Replacements in a minibinder against a Thermoplasmata cyclophilin-like protein

The target is a cyclophilin TM1367-like domain-containing protein from Thermoplasmata.

Target sequence: MDILCDVDGGISLKIRVREDATPTTEALLSALPFEGCASRWGDEVYFGAPFHTLLEEDARADMDVGEVAYWPDGDALALFFGKTPASIDDRPRAYSKCNVVGRMVSDPTILGAVRPGTRIRLSRL

Starting binder: QKRPEPRVKLYDENGEEIDALPMLYAAQEYYEDQGVELDENEPLEITVSPELIEEILEWHREKNR

Co-folded model of the target and the binder:
């Protein structure tokens, strides 16, 4: 299932939710539509989620470019598009373990233009 | 299960607040590991140089390898 990510300033991305349902993907889909305000941490954009789920058995901090994950420590969704201050190589790395919910099927490098405070809206396609 | 509010406040050398939540948690853990007692009612205010920021982040990266 694909969902729409609209970022103020004319940026729009598709996110493909992972096929194998998890408590986090179910919470995400049940909460749509919602919006938040962007924060930046290197090549990561995150924003508040209106749900909370526990760390899942496949939670990890090491990410691939384009992955979207829920970060329980911050109750946030995170969009990874490159190195973060936690990275140990050129790959994205979250501050702490996240539940992966999907990946951006649009080019995620456009997120480099997102500034803190920018509104982000998730909705069903 | 949201993590409690950070018990540190960080400022750069220009006096600008650093408010990225991951950075605040990294600094909090760094000082707790050194035995600094942190108080929820009076967050520790720290001015951080670029060098200290990198030291904190490198410590975090190594701790979580």
């Amino acid at each position: 299932m694909d969902i729409l990510c609209d970022v103020d300033g004319g940026i729009s991305l598709k996110i493909r939710v992972r096929e194998d349902a998890t408590p986090t993907t179910e919470a995400l889909l049940s909460a749509l539509p919602f919006e938040g305000c962007a924060s930046r941490w290197g090549d990561e954009v995150y924003f508040g989620a209106p749900f909370h789920t526990l760390l899942e058995e496949d939670a990890r901090a090491d990410m691939d470019v384009g992955e979207v994950a829920y970060w329980p420590d911050g109750d946030a969704l995170a969009l990874f598009f490159g190195k973060t201050p936690a990275s140990i190589d050129d790959r994205p790395r979250a501050y702490s373990k996240c539940n992966v919910v999907g990946r951006m099927v649009s080019d995620p490098t456009i997120l480099g233009a997102v500034r803190p405070g920018t509104r982000i809206r998730l909705s069903r396609l | 299960q949201k993590r409690p509010e950070p018990r540190v406040k960080l400022y750069d050398e220009n006096g600008e607040e650093i408010d990225a939540l991951p950075m605040l948690y990294a600094a909090q853990e760094y000082y707790e590991d050194q035995g600094v007692e942190l108080d929820e009612n009076e967050p520790l205010e720290i001015t951080v140089s670029p060098e200290l920021i990198e030291e904190i982040l490198e410590w975090h990266r190594e701790k979580n390898r």

Every structure and every change in binding described here is computed, not measured.

Step 1. Isoleucine goes in place of the binder's Arg65, a terminal residue that only grazes the target's Ile88 and Arg93. The calculation has no real preference, so the starting design remains the incumbent. Ile65 merely brushes target Arg93, which suggests that neither side chain contributes much in this setting.

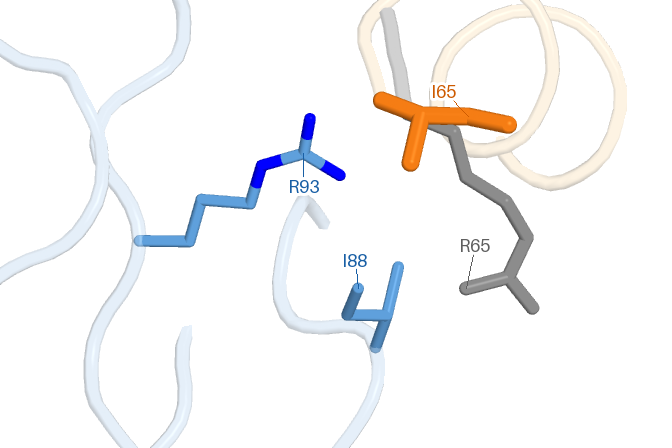
Isoleucine in place of Arg65 near target Ile88 and Arg93, with the old side chain gray, the new one orange and target residues blue. Each close-up shows one of several predicted models, with close polar atoms joined by dashes; the description keeps to bonds found in a majority of the models.

Step 2. The binder's first helix takes phenylalanine in place of Tyr25, which rests against target Tyr95, and proline in place of Glu29, which hydrogen-bonds to it. The pair is strongly disfavored by the calculation and is dropped. No reliable pose emerges. Proline is the likelier culprit, since it gives up the hydrogen bond and tends to break a helix.

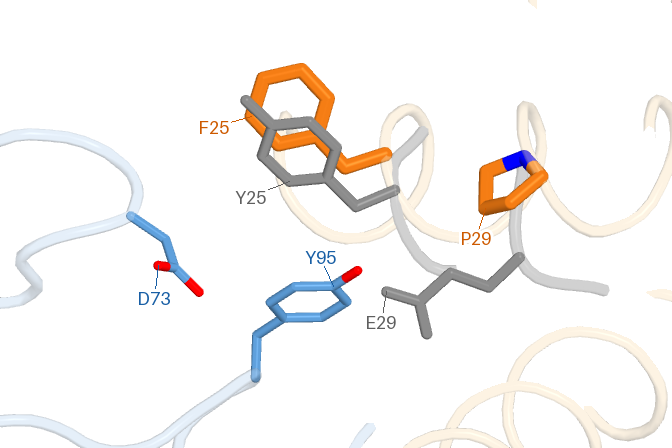
Phenylalanine in place of Tyr25 and proline in place of Glu29, with target Asp73 and Tyr95.

Step 3. Leucine goes in place of binder Gln1, a loop residue that touches target Leu54 and makes a backbone hydrogen bond to target His52. Aspartate goes in place of His60, in the second helix, which lies against target Tyr95 and hydrogen-bonds to its backbone. By the model, this variant is much less likely to bind, and the incumbent stays. Its placement is uncertain. A short carboxylate may be a poor neighbor for the tyrosine ring, though either replacement could be responsible.

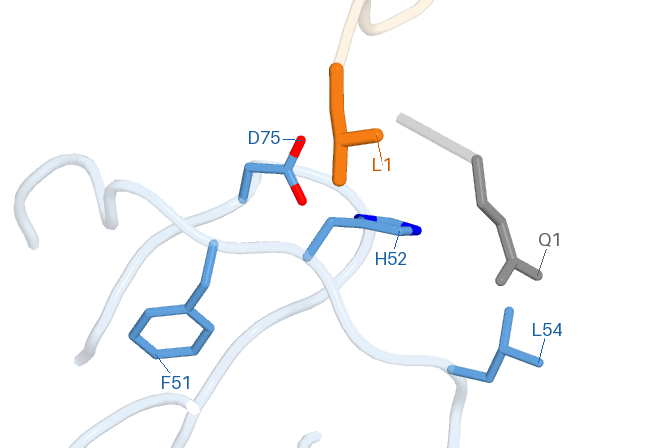
Leucine in place of Gln1, laid onto the earlier pose beside target Phe51, His52, Leu54 and Asp75.

Step 4. The only replacement is phenylalanine in place of binder His60, the residue with both side-chain packing and a hydrogen bond at target Tyr95. The calculation strongly favors it, and it becomes the incumbent. Phe60 keeps the packing but loses the hydrogen bond, while binder Arg3 gains a backbone-to-backbone hydrogen bond with target Asp73. A larger nonpolar ring against the tyrosine appears to be worth more than the polar contact.

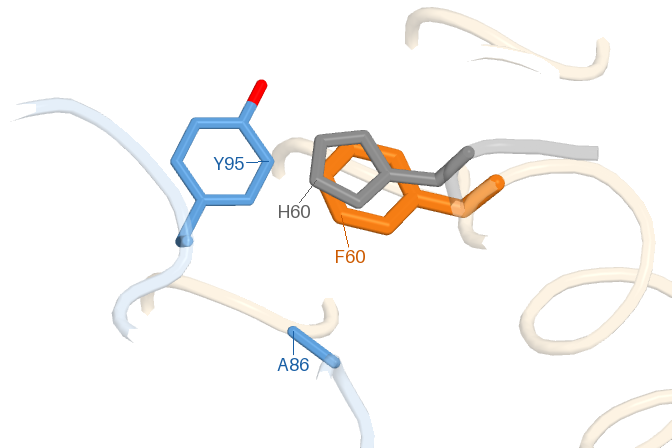
Phenylalanine in place of His60, with target Ala86 and Tyr95.

Step 5. Tyrosine goes in place of binder Phe60, which leans on target Tyr95, and asparagine in place of Arg61, which hydrogen-bonds to the backbone of target Pro85 and lies along Ala86 and Ile88 in the same loop. The variant is far less likely to bind, by the model, and is set aside. It has no dependable pose. Asparagine is probably too short to span that loop, and the added hydroxyl may also fit badly.

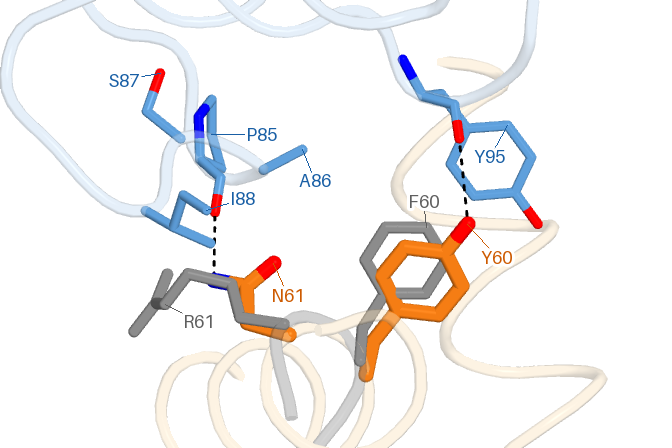
Tyrosine in place of Phe60 and asparagine in place of Arg61, with target Pro85 through Ile88 and Tyr95.

Step 6. The binder receives tyrosine in place of Ala26, a first-helix residue just within reach of target Tyr95, and lysine in place of Leu57, which contacts target Pro85 from the second helix. The calculation heavily disfavors the combination, so neither is kept. The complex cannot be modelled with confidence. Crowding by the large ring is one possible cause, and a charge beside the nonpolar proline is another.

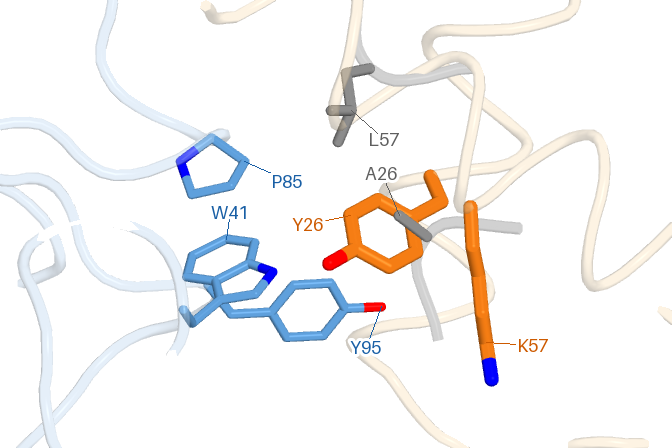
Tyrosine in place of Ala26 and lysine in place of Leu57, with target Trp41, Pro85 and Tyr95.

Step 7. Two binder neighbors of target Tyr95 change: lysine in place of Glu29, its hydrogen-bond partner, and valine in place of Phe60, which sits against it. By the model, the result is less likely to bind, and the incumbent holds. Val60 still touches the tyrosine, but Lys29 hardly does. Binder Lys2 and Arg3 lose contacts with target Asp75 and Asp73, respectively, while new ones form from binder Arg3, Leu21 and Tyr25 to target Gly74, Tyr46 and the Asp73 backbone. These gains apparently do not make up for a looser hold on Tyr95.

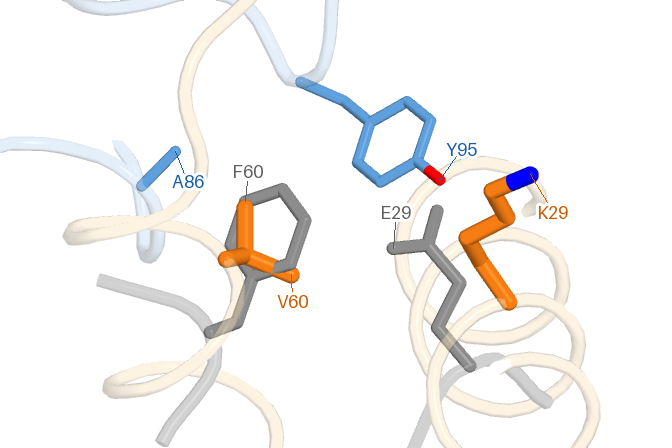
Valine in place of Phe60 and lysine in place of Glu29, with target Ala86 and Tyr95.

Step 8. Aspartate goes in place of binder Pro22, which nestles from the first helix among target Trp41, Tyr46, Trp71 and Tyr95. Tryptophan goes in place of the loosely engaged Arg65. This pair is sharply disfavored by the calculation and is discarded. No trustworthy pose is found. Burying a carboxylate among aromatic rings would be costly, although the bulky tryptophan may share the blame.

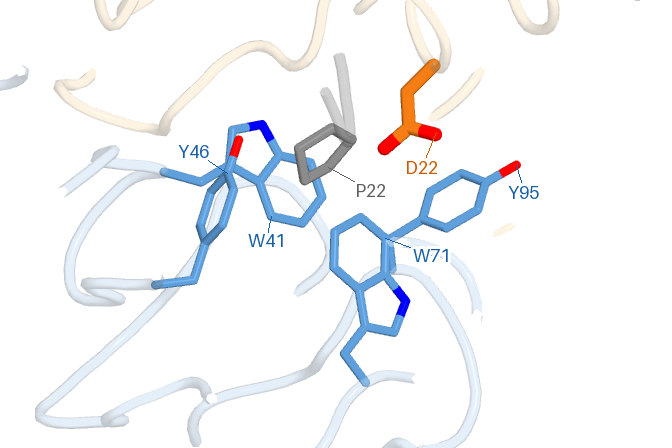
Aspartate in place of Pro22, laid onto the earlier pose among target Trp41, Tyr46, Trp71 and Tyr95.

Step 9. Phenylalanine goes in place of both binder Glu29, hydrogen-bonded to target Tyr95, and Arg61, hydrogen-bonded to the target's Pro85 backbone. The model makes this design much less likely to bind, leaving the incumbent unchanged. The pose is unresolved, but neither new side chain could supply the hydrogen bond of the one it replaces.

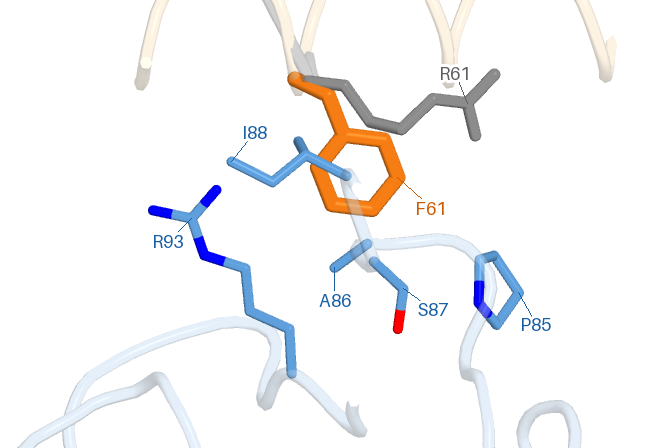
Phenylalanine in place of Arg61, laid onto the earlier pose beside target Pro85 through Ile88 and Arg93.

Step 10. The same binder positions, facing target Tyr95 and the Pro85 loop, take lysine in place of Glu29 and proline in place of Arg61. The calculation strongly disfavors them, and both are dropped. No convincing complex forms. Lys29 still allowed a pose in step 7, so suspicion falls on proline, which cannot donate a hydrogen bond and may distort the second helix.

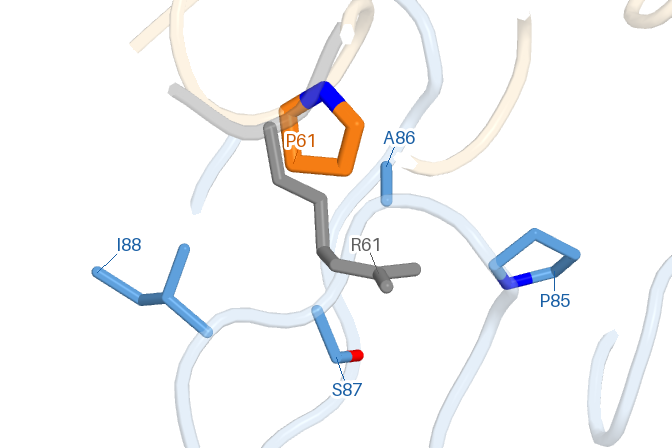
Proline in place of Arg61, with target Pro85, Ala86, Ser87 and Ile88.

Step 11. Serine goes in place of binder Asp19, a loop residue at the fringe of target Tyr46, and glutamate in place of Arg61, which stretches along the target's Pro85 loop. Binding is far less likely, by the model, and the incumbent stands. The pose is again uncertain. Arginine presumably donates to a backbone carbonyl there, which a carboxylate would instead repel.

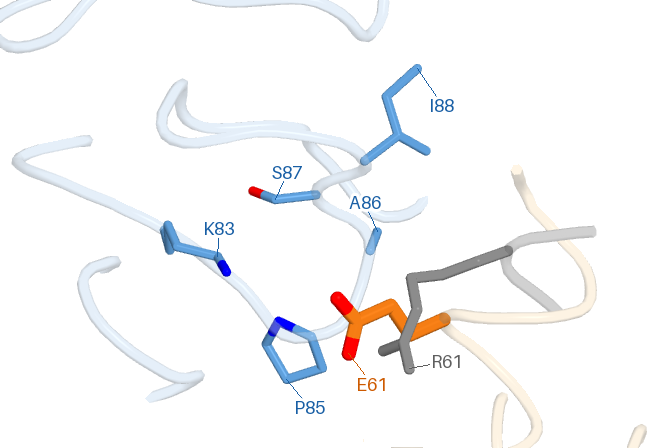
Glutamate in place of Arg61, with target Lys83 and Pro85 through Ile88.

Step 12. The binder takes histidine in place of Asp19, barely in contact with target Tyr46, and alanine in place of Leu57, which rests on target Pro85. The calculation rates the variant about level with the incumbent, which is retained. His19 stays marginal, and Ala57 scarcely reaches the proline. The leucine contact seems dispensable, unless the histidine offsets its loss.

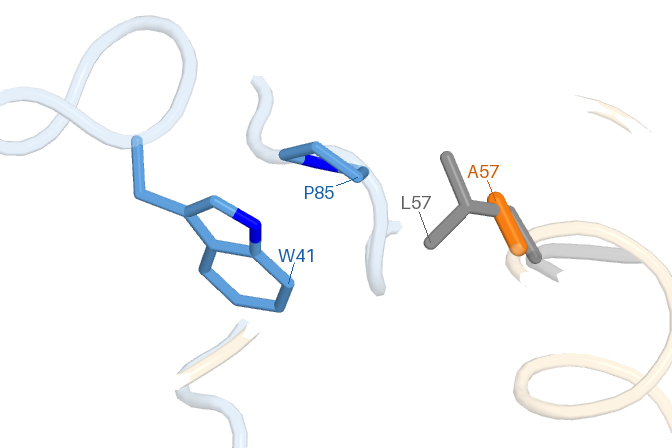
Alanine in place of Leu57, with target Trp41 and Pro85.

Step 13. Valine goes in place of binder Ala26, which skims target Tyr95, and isoleucine in place of Arg65, which skims target Ile88 and Arg93. The pair is favored by the calculation and becomes the incumbent. Val26 now fits against target Trp41 and Tyr95, and Ile65 against target Ala61, Arg93, Tyr95 and Ser96. Binder Glu29 adds packing with Tyr95, and the backbones of binder Arg61 and Lys63 take over from Asn64 in hydrogen bonding to Arg93. Modest nonpolar side chains plausibly fill gaps around the tyrosine. Ile65 alone made little difference in step 1, but that design lacked Phe60, so the credit cannot be divided.

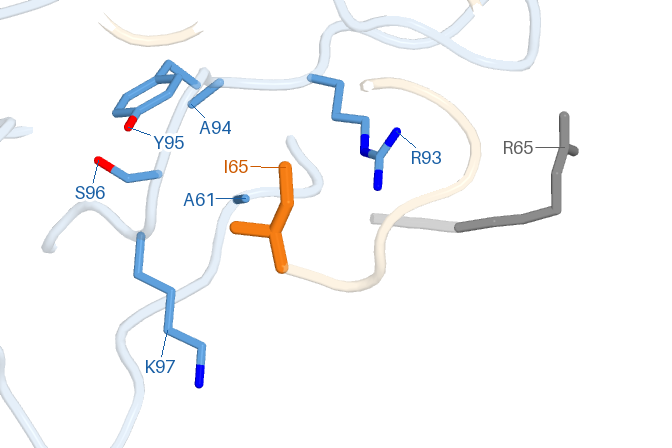
Isoleucine in place of Arg65, with the old binder laid onto the new pose beside target Ala61 and Arg93 through Lys97.

Step 14. Alanine goes in place of binder Leu57, next to target Pro85, and tryptophan in place of Arg61, which now engages both that loop and target Arg93. By the model, the variant is much less likely to bind, and it is not kept. It yields no reliable pose. Since Ala57 was tolerated in step 12, the rigid tryptophan is the more probable cause.

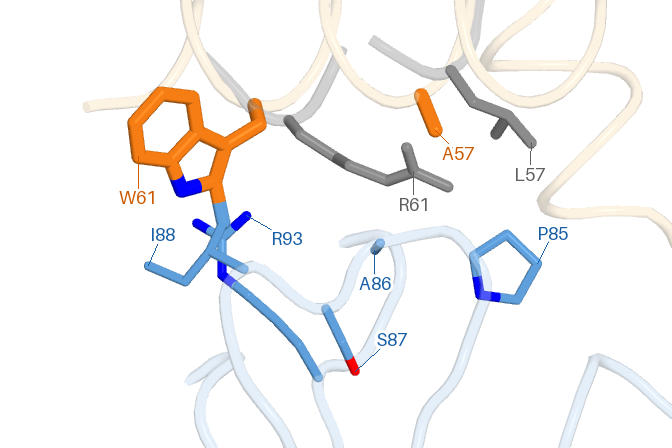
Tryptophan in place of Arg61 and alanine in place of Leu57, with target Pro85 through Ile88 and Arg93.

Step 15. Isoleucine goes in place of binder Tyr25, which in the incumbent touches target Trp71, Asp73 and Tyr95, and leucine in place of Asn64, a loop residue at the edge of target Arg93. The calculation disfavors this by a wide margin, and the incumbent stays. Leu64 packs against Arg93, but Ile25 no longer reaches Asp73. Binder Val26 leaves target Trp41, and binder Arg61 loses Ala86 and its bond to Arg93. The scattered losses suggest that the binder sits differently, through either replacement.

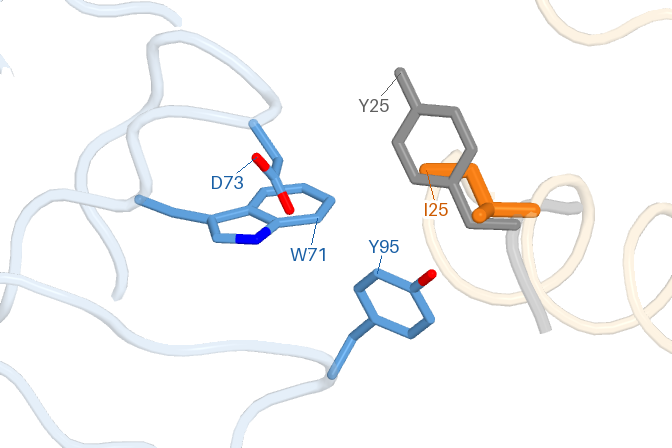
Isoleucine in place of Tyr25, with target Trp71, Asp73 and Tyr95.

Step 16. Serine alone goes in place of binder Pro22, which is surrounded by target Trp41, Tyr46, Trp71 and Tyr95. The design is less likely to bind, by the model, so proline is retained. Ser22 keeps Trp41 and Tyr95 but loses Tyr46 and Trp71. This aromatic pocket seems to prefer a compact nonpolar ring to a small polar group, consistent with step 8.

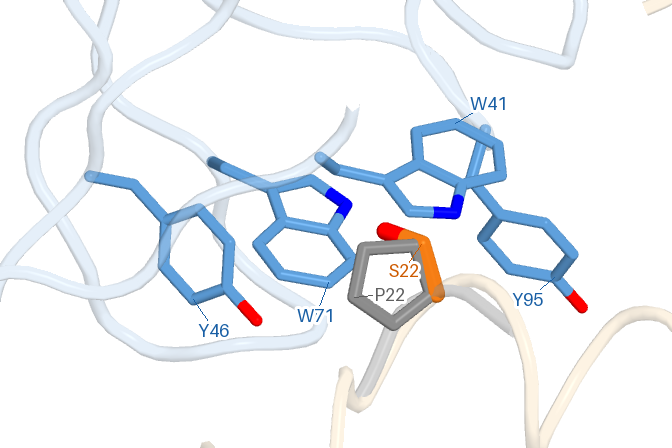
Serine in place of Pro22, with target Trp41, Tyr46, Trp71 and Tyr95.

Step 17. Methionine goes in place of binder Phe60, which now contacts target Ala86 and Tyr95, and asparagine in place of Ile65, which covers target Ala61, Arg93, Tyr95 and Ser96. Both are dropped, as the calculation strongly disfavors the pair. Met60 keeps only Ala86, and Asn65 just brushes Ile88 and Arg93. Binder Val26 loses target Trp41, and binder Arg61 and Lys63 lose their bonds to Arg93. Withdrawing nonpolar cover from Tyr95 probably loosens the surrounding interface.

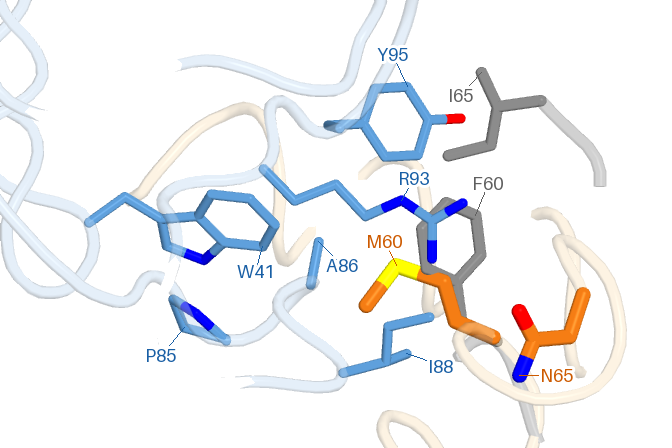
Asparagine in place of Ile65 and methionine in place of Phe60, with the old binder laid onto the new pose beside target Trp41, Pro85, Ala86, Ile88, Arg93 and Tyr95.

Step 18. The binder takes methionine in place of Val26, which lies against target Trp41 and Tyr95, and lysine in place of Arg61, which hydrogen-bonds to target Pro85 and Arg93. The model finds binding far less likely, and the incumbent holds. Met26 preserves valine's contacts, whereas Lys61 touches Ala86 and Ile88 but makes neither hydrogen bond. Binder Phe60, Lys63 and Ile65 also lose target Ala86, Arg93 and Ala61, respectively. Positive charge alone appears insufficient at position 61, though the longer methionine could contribute to the loss.

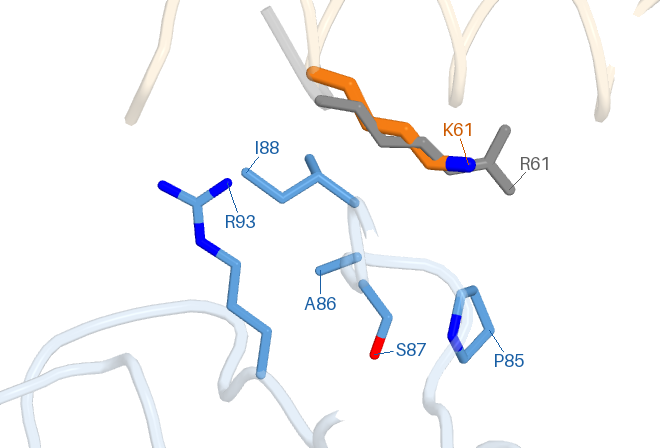
Lysine in place of Arg61, with target Pro85 through Ile88 and Arg93.

Step 19. Aspartate goes in place of binder Glu29, which both touches and hydrogen-bonds to target Tyr95, and phenylalanine in place of Leu38, a loop residue with no lasting target contact. The calculation favors this pair, making it the incumbent. Asp29 keeps both interactions, and Phe38 stays off the interface, so the contacts do not explain the gain.

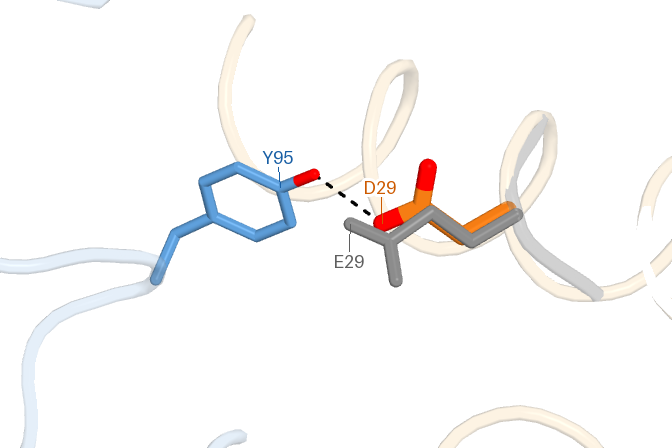
Aspartate in place of Glu29, with target Tyr95.

The best design overall carries Val26, Asp29, Phe38, Phe60 and Ile65. By the model, it is far more likely to bind than the starting design, and its predicted interface is confident.

Final binder: QKRPEPRVKLYDENGEEIDALPMLYVAQDYYEDQGVEFDENEPLEITVSPELIEEILEWFREKNI

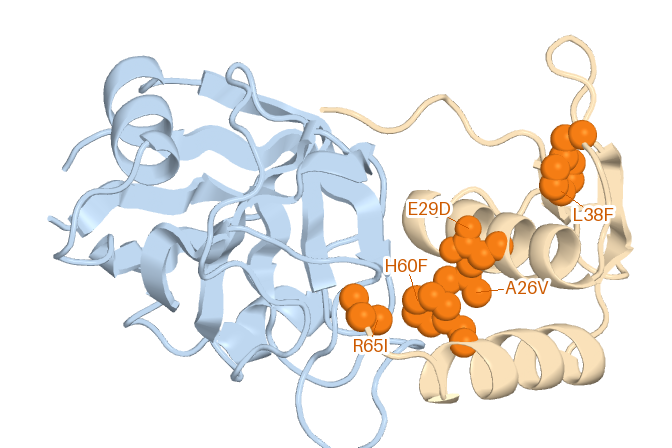
The final complex, with the target pale blue, the binder pale orange and side chains that differ from the start as orange spheres.

The predictions favor a binder that surrounds target Tyr95 and fills the adjoining aromatic pocket of Trp41, Tyr46 and Trp71. On the binder, that means proline at 22, tyrosine at 25, a modest nonpolar side chain such as valine at 26, a carboxylate at 29 to hydrogen-bond with Tyr95, and phenylalanine at 60. Only the preferences at 22 and 60 are supported by single replacements.

They also favor arginine at binder position 61, which in the final design packs along the target's Pro85 loop and hydrogen-bonds to the backbones of Pro85 and Ser87. Every variant lacking it is strongly disfavored, although each carries a second replacement. Isoleucine at 65 adds nonpolar contact with target Ala61, Arg93 and Ser96. Hydrogen bonds from the binder's backbone, at Arg3 to target Asp73, Leu21 to Tyr46, and Arg61 and Lys63 to Arg93, complete the interface, while binder positions 19 and 57 seem more forgiving.

The calculations argue against polar side chains at 22, new prolines within the helices, loss of the carboxylate at 29 or the arginine at 61, and any thinning of the nonpolar cover around target Tyr95.